# Minibinder mutations against flavin reductase

An arginine projects from a helix of flavin reductase and meets three acidic side chains of the starting design, a 69-residue minibinder. The binder reaches this target through its second and third helices, a loop and its C-terminal tail. All structures and outcomes here are computed predictions, and real binding may differ.

Target sequence: MTTAITMARPDNTNKSLASHEFREAMSRLGAAVHLLATDGAAGKNGATVSSVCSVSDDPATLLVCLNRTARVNQMVKTNGVFSINTLLHDHTEISNIFAGQGDLAMEDRFAKADWSLLATGSPILNSARVSFDCHIKEVSEVGTHSVIFGEVVAARLGEFAPALIYLDRNYHSV

Starting binder sequence: SSSDEELDILNAELAVELVEIIKESKREGMSFIDINQLIRSIGERYGLMDAYYAAEDVLDEEFQGAQFW

Each candidate carries one binder mutation and is compared with the reference, the best design so far.

1. Q67->V changes a tail glutamine that lies against target V49 and L66 and hydrogen-bonds to the backbones of T48 and N67. The predicted classification is affinity-neutral, so the reference stays. Valine gives up those contacts, but its backbone bonds to target S50, which may compensate.

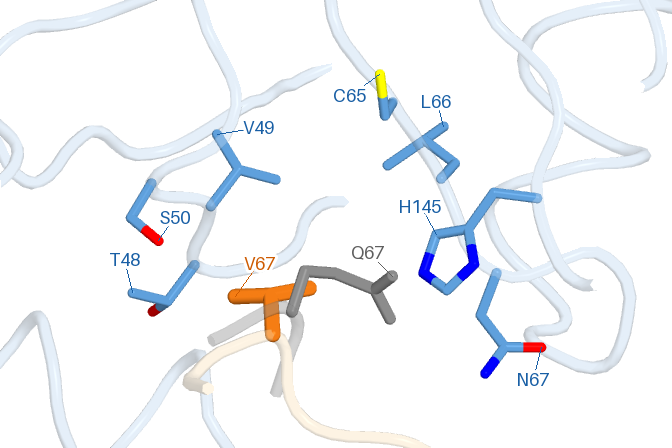
Q67->V near target T48, V49, S50, L66 and N67, with the old side chain gray, the new one orange and target residues blue. Dashes in these pictures mark polar contacts in a single prediction; the text follows the consensus of the predictions, so the two can differ.

2. F68->H replaces a tail ring nestled among target V33, T48, S50, Y166 and Y171. One would expect this variant to bind about as tightly as the reference, and it is not kept. Histidine retains only the Y166 contact, so the contacts do not explain why it is tolerated.

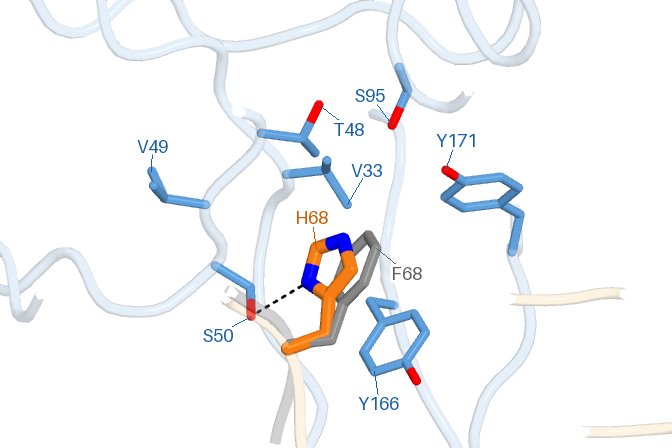
F68->H with target V33, T48, S50, Y166 and Y171.

3. F63->N alters a tail phenylalanine resting on target G100. With this mutation, the binder is predicted to hold the target less firmly, so F63 stays. Asparagine finds no lasting partner, and binder W69 loses touch with target H145. Glycine leaves its backbone exposed, and a broad ring probably covers it better than a short amide does.

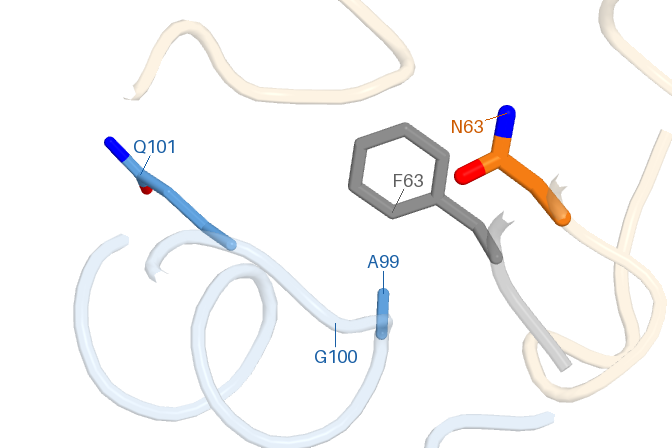
F63->N with target A99, G100 and Q101.

4. F68->I puts a branched aliphatic side chain where the ring meets target V33, T48, S50, Y166 and Y171. When it is applied, predicted binding should persist essentially unchanged, and the reference stands. Isoleucine loses V33 and Y171 but reaches target V49, while binder Q67 gains a backbone bond with S50. These exchanges plausibly balance.

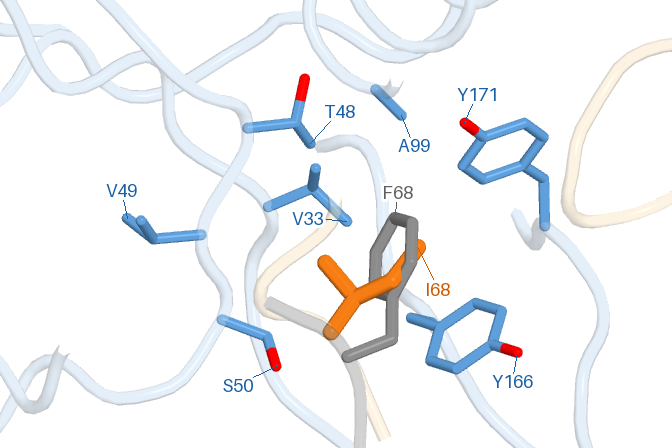
F68->I with target V33, T48, V49, S50, Y166 and Y171.

5. K26->N shortens a first-helix lysine that only grazes target D103. Once it is introduced, the design becomes a weaker binder in the prediction, and K26 is retained. Asparagine just brushes target G100. Elsewhere, some contacts form, but binder Y52, D60 and Q67 lose bonds to target R169, R23 and T48, respectively. The cost may come from a shifted fit or lost attraction to D103.

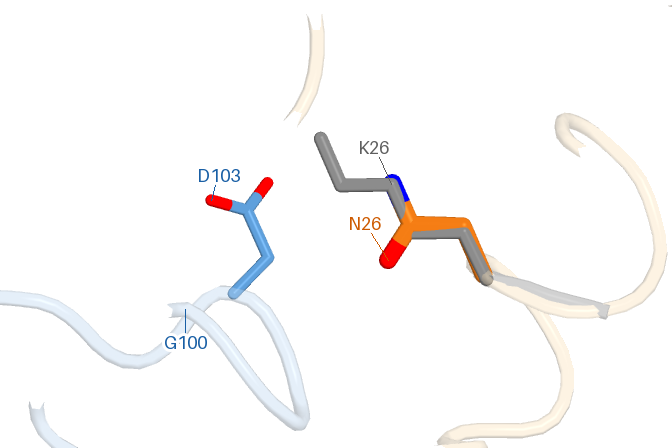
K26->N with target G100 and D103.

6. W69->M replaces the terminal tryptophan, which leans on target F22, R23, M26 and H145. The mutation is classed as affinity-enhancing in the prediction, and this candidate becomes the reference. Methionine keeps only H145 of those partners, but the backbones of binder M69 and Q67 now bond to target S50. A slimmer, flexible side chain may let the tail settle into these bonds.

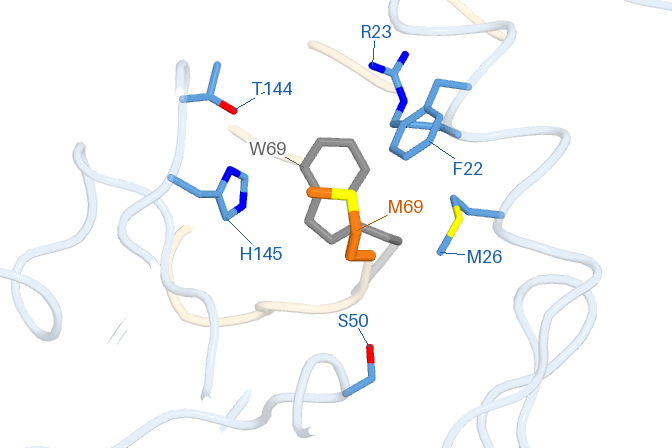
W69->M with target F22, R23, M26, S50 and H145.

7. F68->V shrinks the residue that now touches target V33, T48, Y166 and Y171. One would expect weaker binding than with the reference, so F68 stays. Valine contacts target V49, S50 and Y166, while binder M69 trades S50 and H145 for F22, R23 and M26. Valine may be too small to hold the tail in place, although the tolerated histidine and isoleucine sit beside W69, making the comparison imperfect.

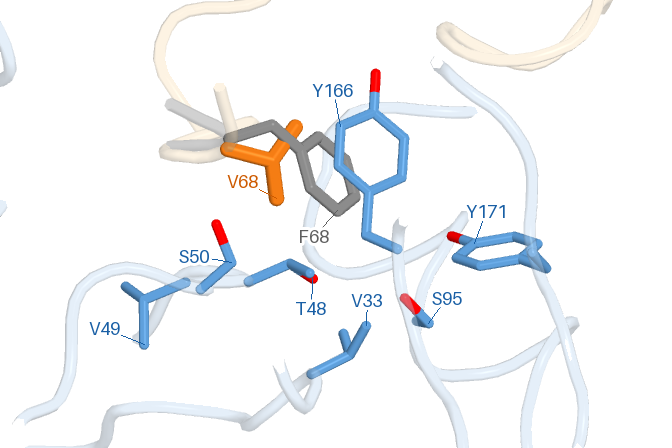
F68->V with target V33, T48, V49, S50, Y166 and Y171.

8. F68->R brings a positive charge to the ring's position among target V33, T48, Y166 and Y171. With arginine, the modelled binder grips the target less firmly, and the mutation is dropped. The side chain leaves all four partners and lies against target R23. Vacating a largely nonpolar pocket and pairing like charges probably both hurt.

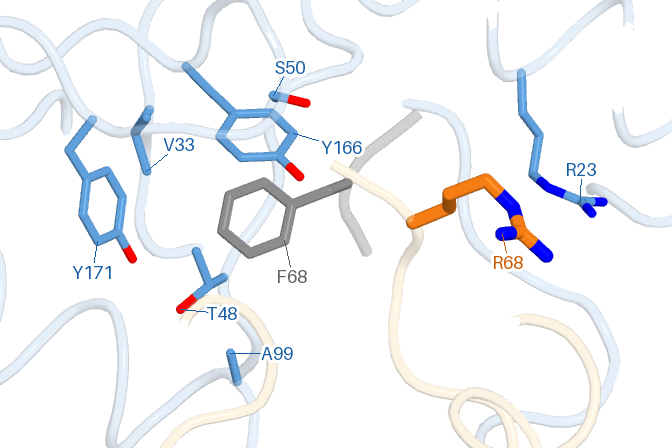
F68->R with target R23, V33, T48, Y166 and Y171.

9. F68->Y adds a hydroxyl to the same ring, in its pocket of target V33, T48, Y166 and Y171. When it is added, computed affinity should remain about level, leaving the reference in place. Tyrosine exchanges V33 for target A99 and hydrogen-bonds to Y171. The ring seems to preserve enough packing, while the new bond may only repay the cost of taking the hydroxyl out of water.

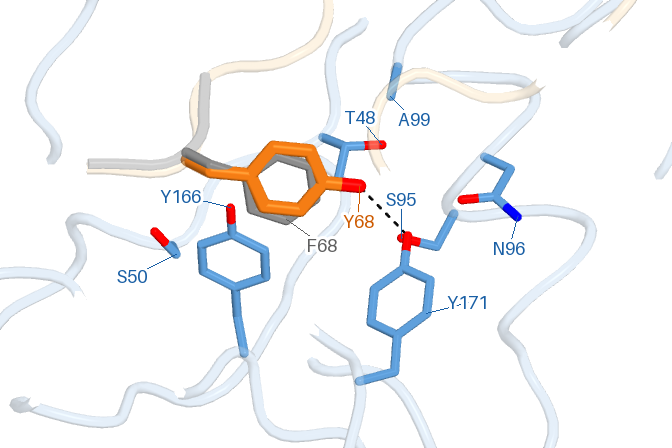
F68->Y with target T48, A99, Y166 and Y171.

10. Q37->N shortens a second-helix amide that touches and hydrogen-bonds to target N170. Once shortened, the design is predicted to be neither a tighter nor a weaker binder, and Q37 remains. Asparagine bonds to both N170 and the target R169 backbone. Binder Y52 loses its packing against R169 and binder Y53 its bond to target E24, perhaps cancelling any gain.

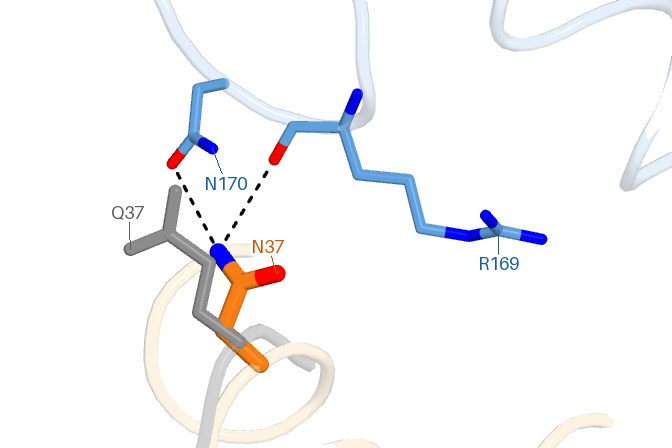
Q37->N with target R169 and N170.

11. E56->H replaces a third-helix glutamate that forms salt bridges with target R23 and R169. The predicted classification is strongly affinity-reducing, so E56 stays. Histidine touches and hydrogen-bonds to R169, but both salt bridges vanish, and binder R40, Y52 and Y53 lose contacts too. A mostly neutral ring apparently cannot replace a negative charge between two arginines.

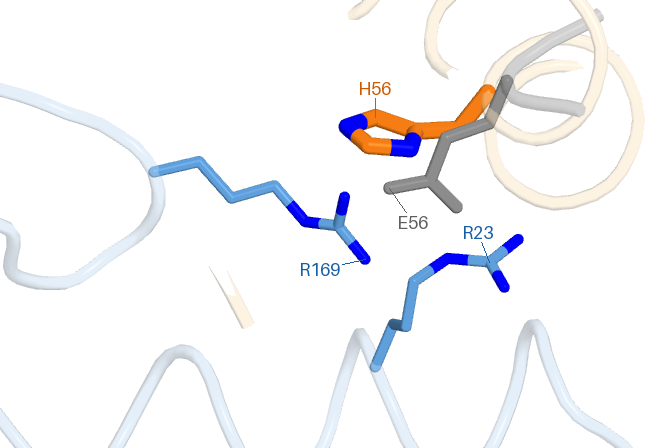
E56->H with target R23 and R169.

12. G65->D gives a side chain to a tail glycine whose backbone pairs with that of target T48. One would expect this variant to bind more tightly, and it becomes the reference. Aspartate keeps the backbone bond, fits against target A47 and A99, and forms a salt bridge with R109. The gain likely comes from adding packing and complementary charge without sacrificing existing contacts.

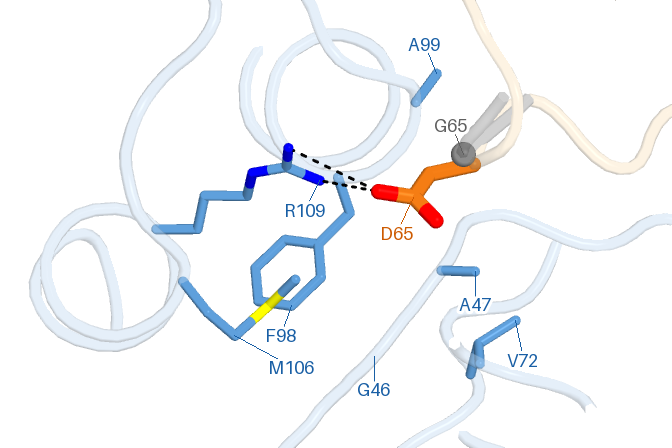
G65->D with target A47, A99 and R109.

13. N36->W enlarges a second-helix residue that scarcely reaches target Y166 and R169. With tryptophan, the binder is expected to hold on less firmly, so N36 is retained. The ring presses against both residues, and binder D60 gains a salt bridge with target R23. However, binder Y52 loses its packing against R169 and binder Y53 its bond to target E24. The added bulk may crowd this patch.

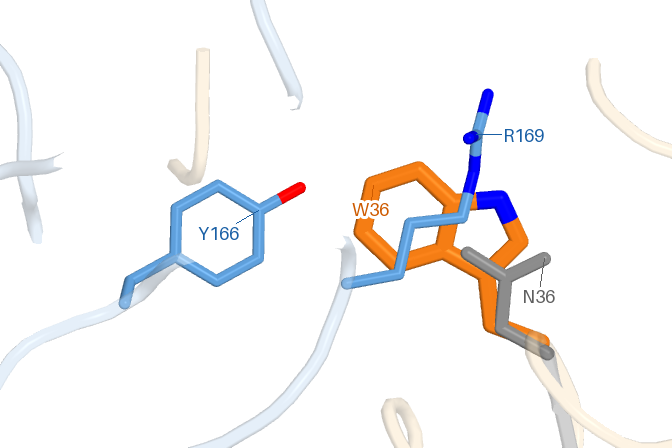
N36->W with target Y166 and R169.

14. Q64->P constrains the tail at a glutamine lying against target A70. When proline is placed here, predicted binding should stay much the same, and the reference is unchanged. Proline only skims A70, which suggests that this contact contributes little.

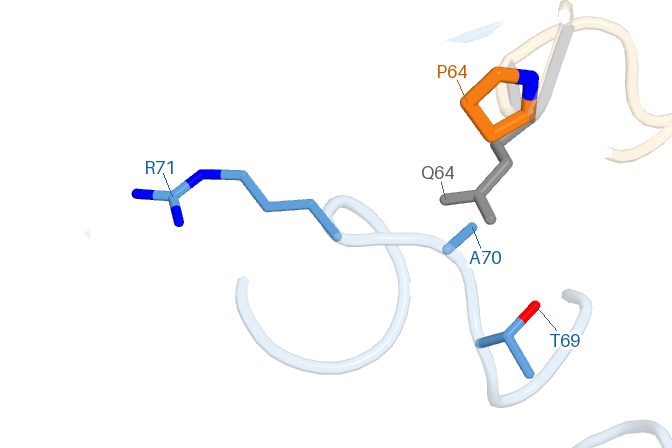
Q64->P with target T69, A70 and R71.

15. I33->Q puts an amide where a second-helix isoleucine rests on target Y166 and Y171. Once it is introduced, the modelled design becomes a weaker binder, so I33 stays. Glutamine keeps Y171 and bonds to target N170 and the R169 backbone, but loses Y166. The new hydrogen bonds apparently do not make up for nonpolar packing across both rings.

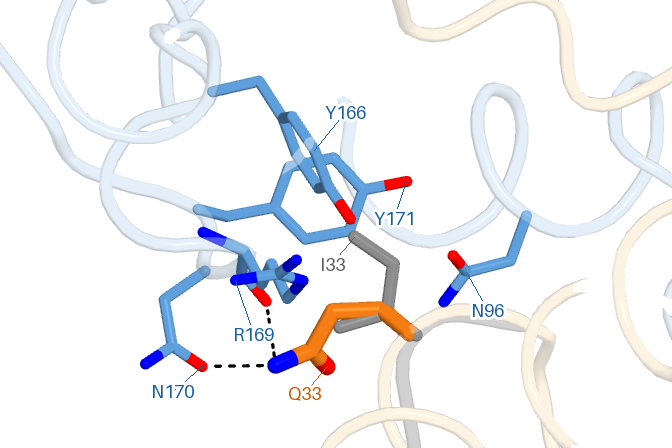
I33->Q with target Y166, R169, N170 and Y171.

16. Q37->N returns on the reference carrying D65, where the glutamine bonds to the backbone of target R169. Its computed classification is affinity-neutral, and it is not adopted. Asparagine keeps that bond and adds one to target N170, but binder Y52 and Y53 lose the same contacts as in candidate 10, again suggesting an even trade.

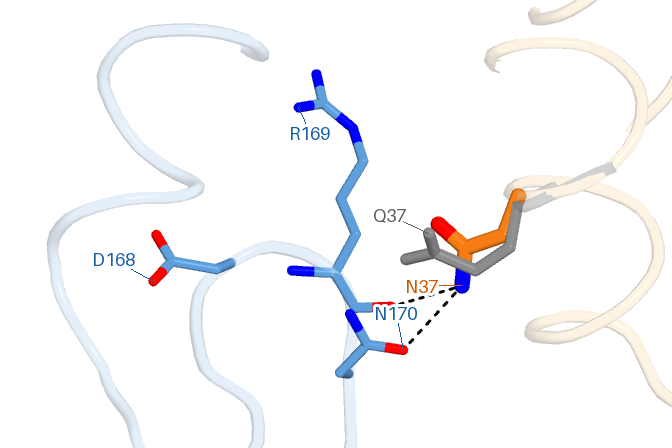
Q37->N with target D168, R169 and N170.

The best design is candidate 12, which carries W69->M and G65->D and is predicted to bind far better than the start.

Final binder sequence: SSSDEELDILNAELAVELVEIIKESKREGMSFIDINQLIRSIGERYGLMDAYYAAEDVLDEEFQDAQFM

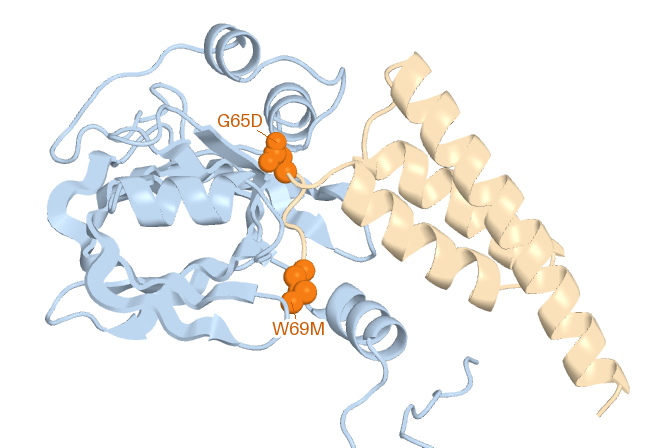
The final complex, with the target pale blue, the binder pale orange and the side chains from G65->D and W69->M as orange spheres.

The predictions favor a binder that meets this target's arginines with acids, notably binder E56 between target R23 and R169, and binder D65 beside target R109. They also favor nonpolar cover, with binder I33 on target Y166 and Y171 and binder F63 over target G100. The tail does best with its backbone bonded to target T48 and S50, and with methionine rather than tryptophan at its end. Binder position 68 suits a sizeable, uncharged side chain, while 37, 64 and 67 tolerate the substitutions tried.

The predictions disfavor removing the charge at binder position 56, putting polar amides at 33 or 63, and placing valine or arginine at 68, tryptophan at 36 or asparagine at 26.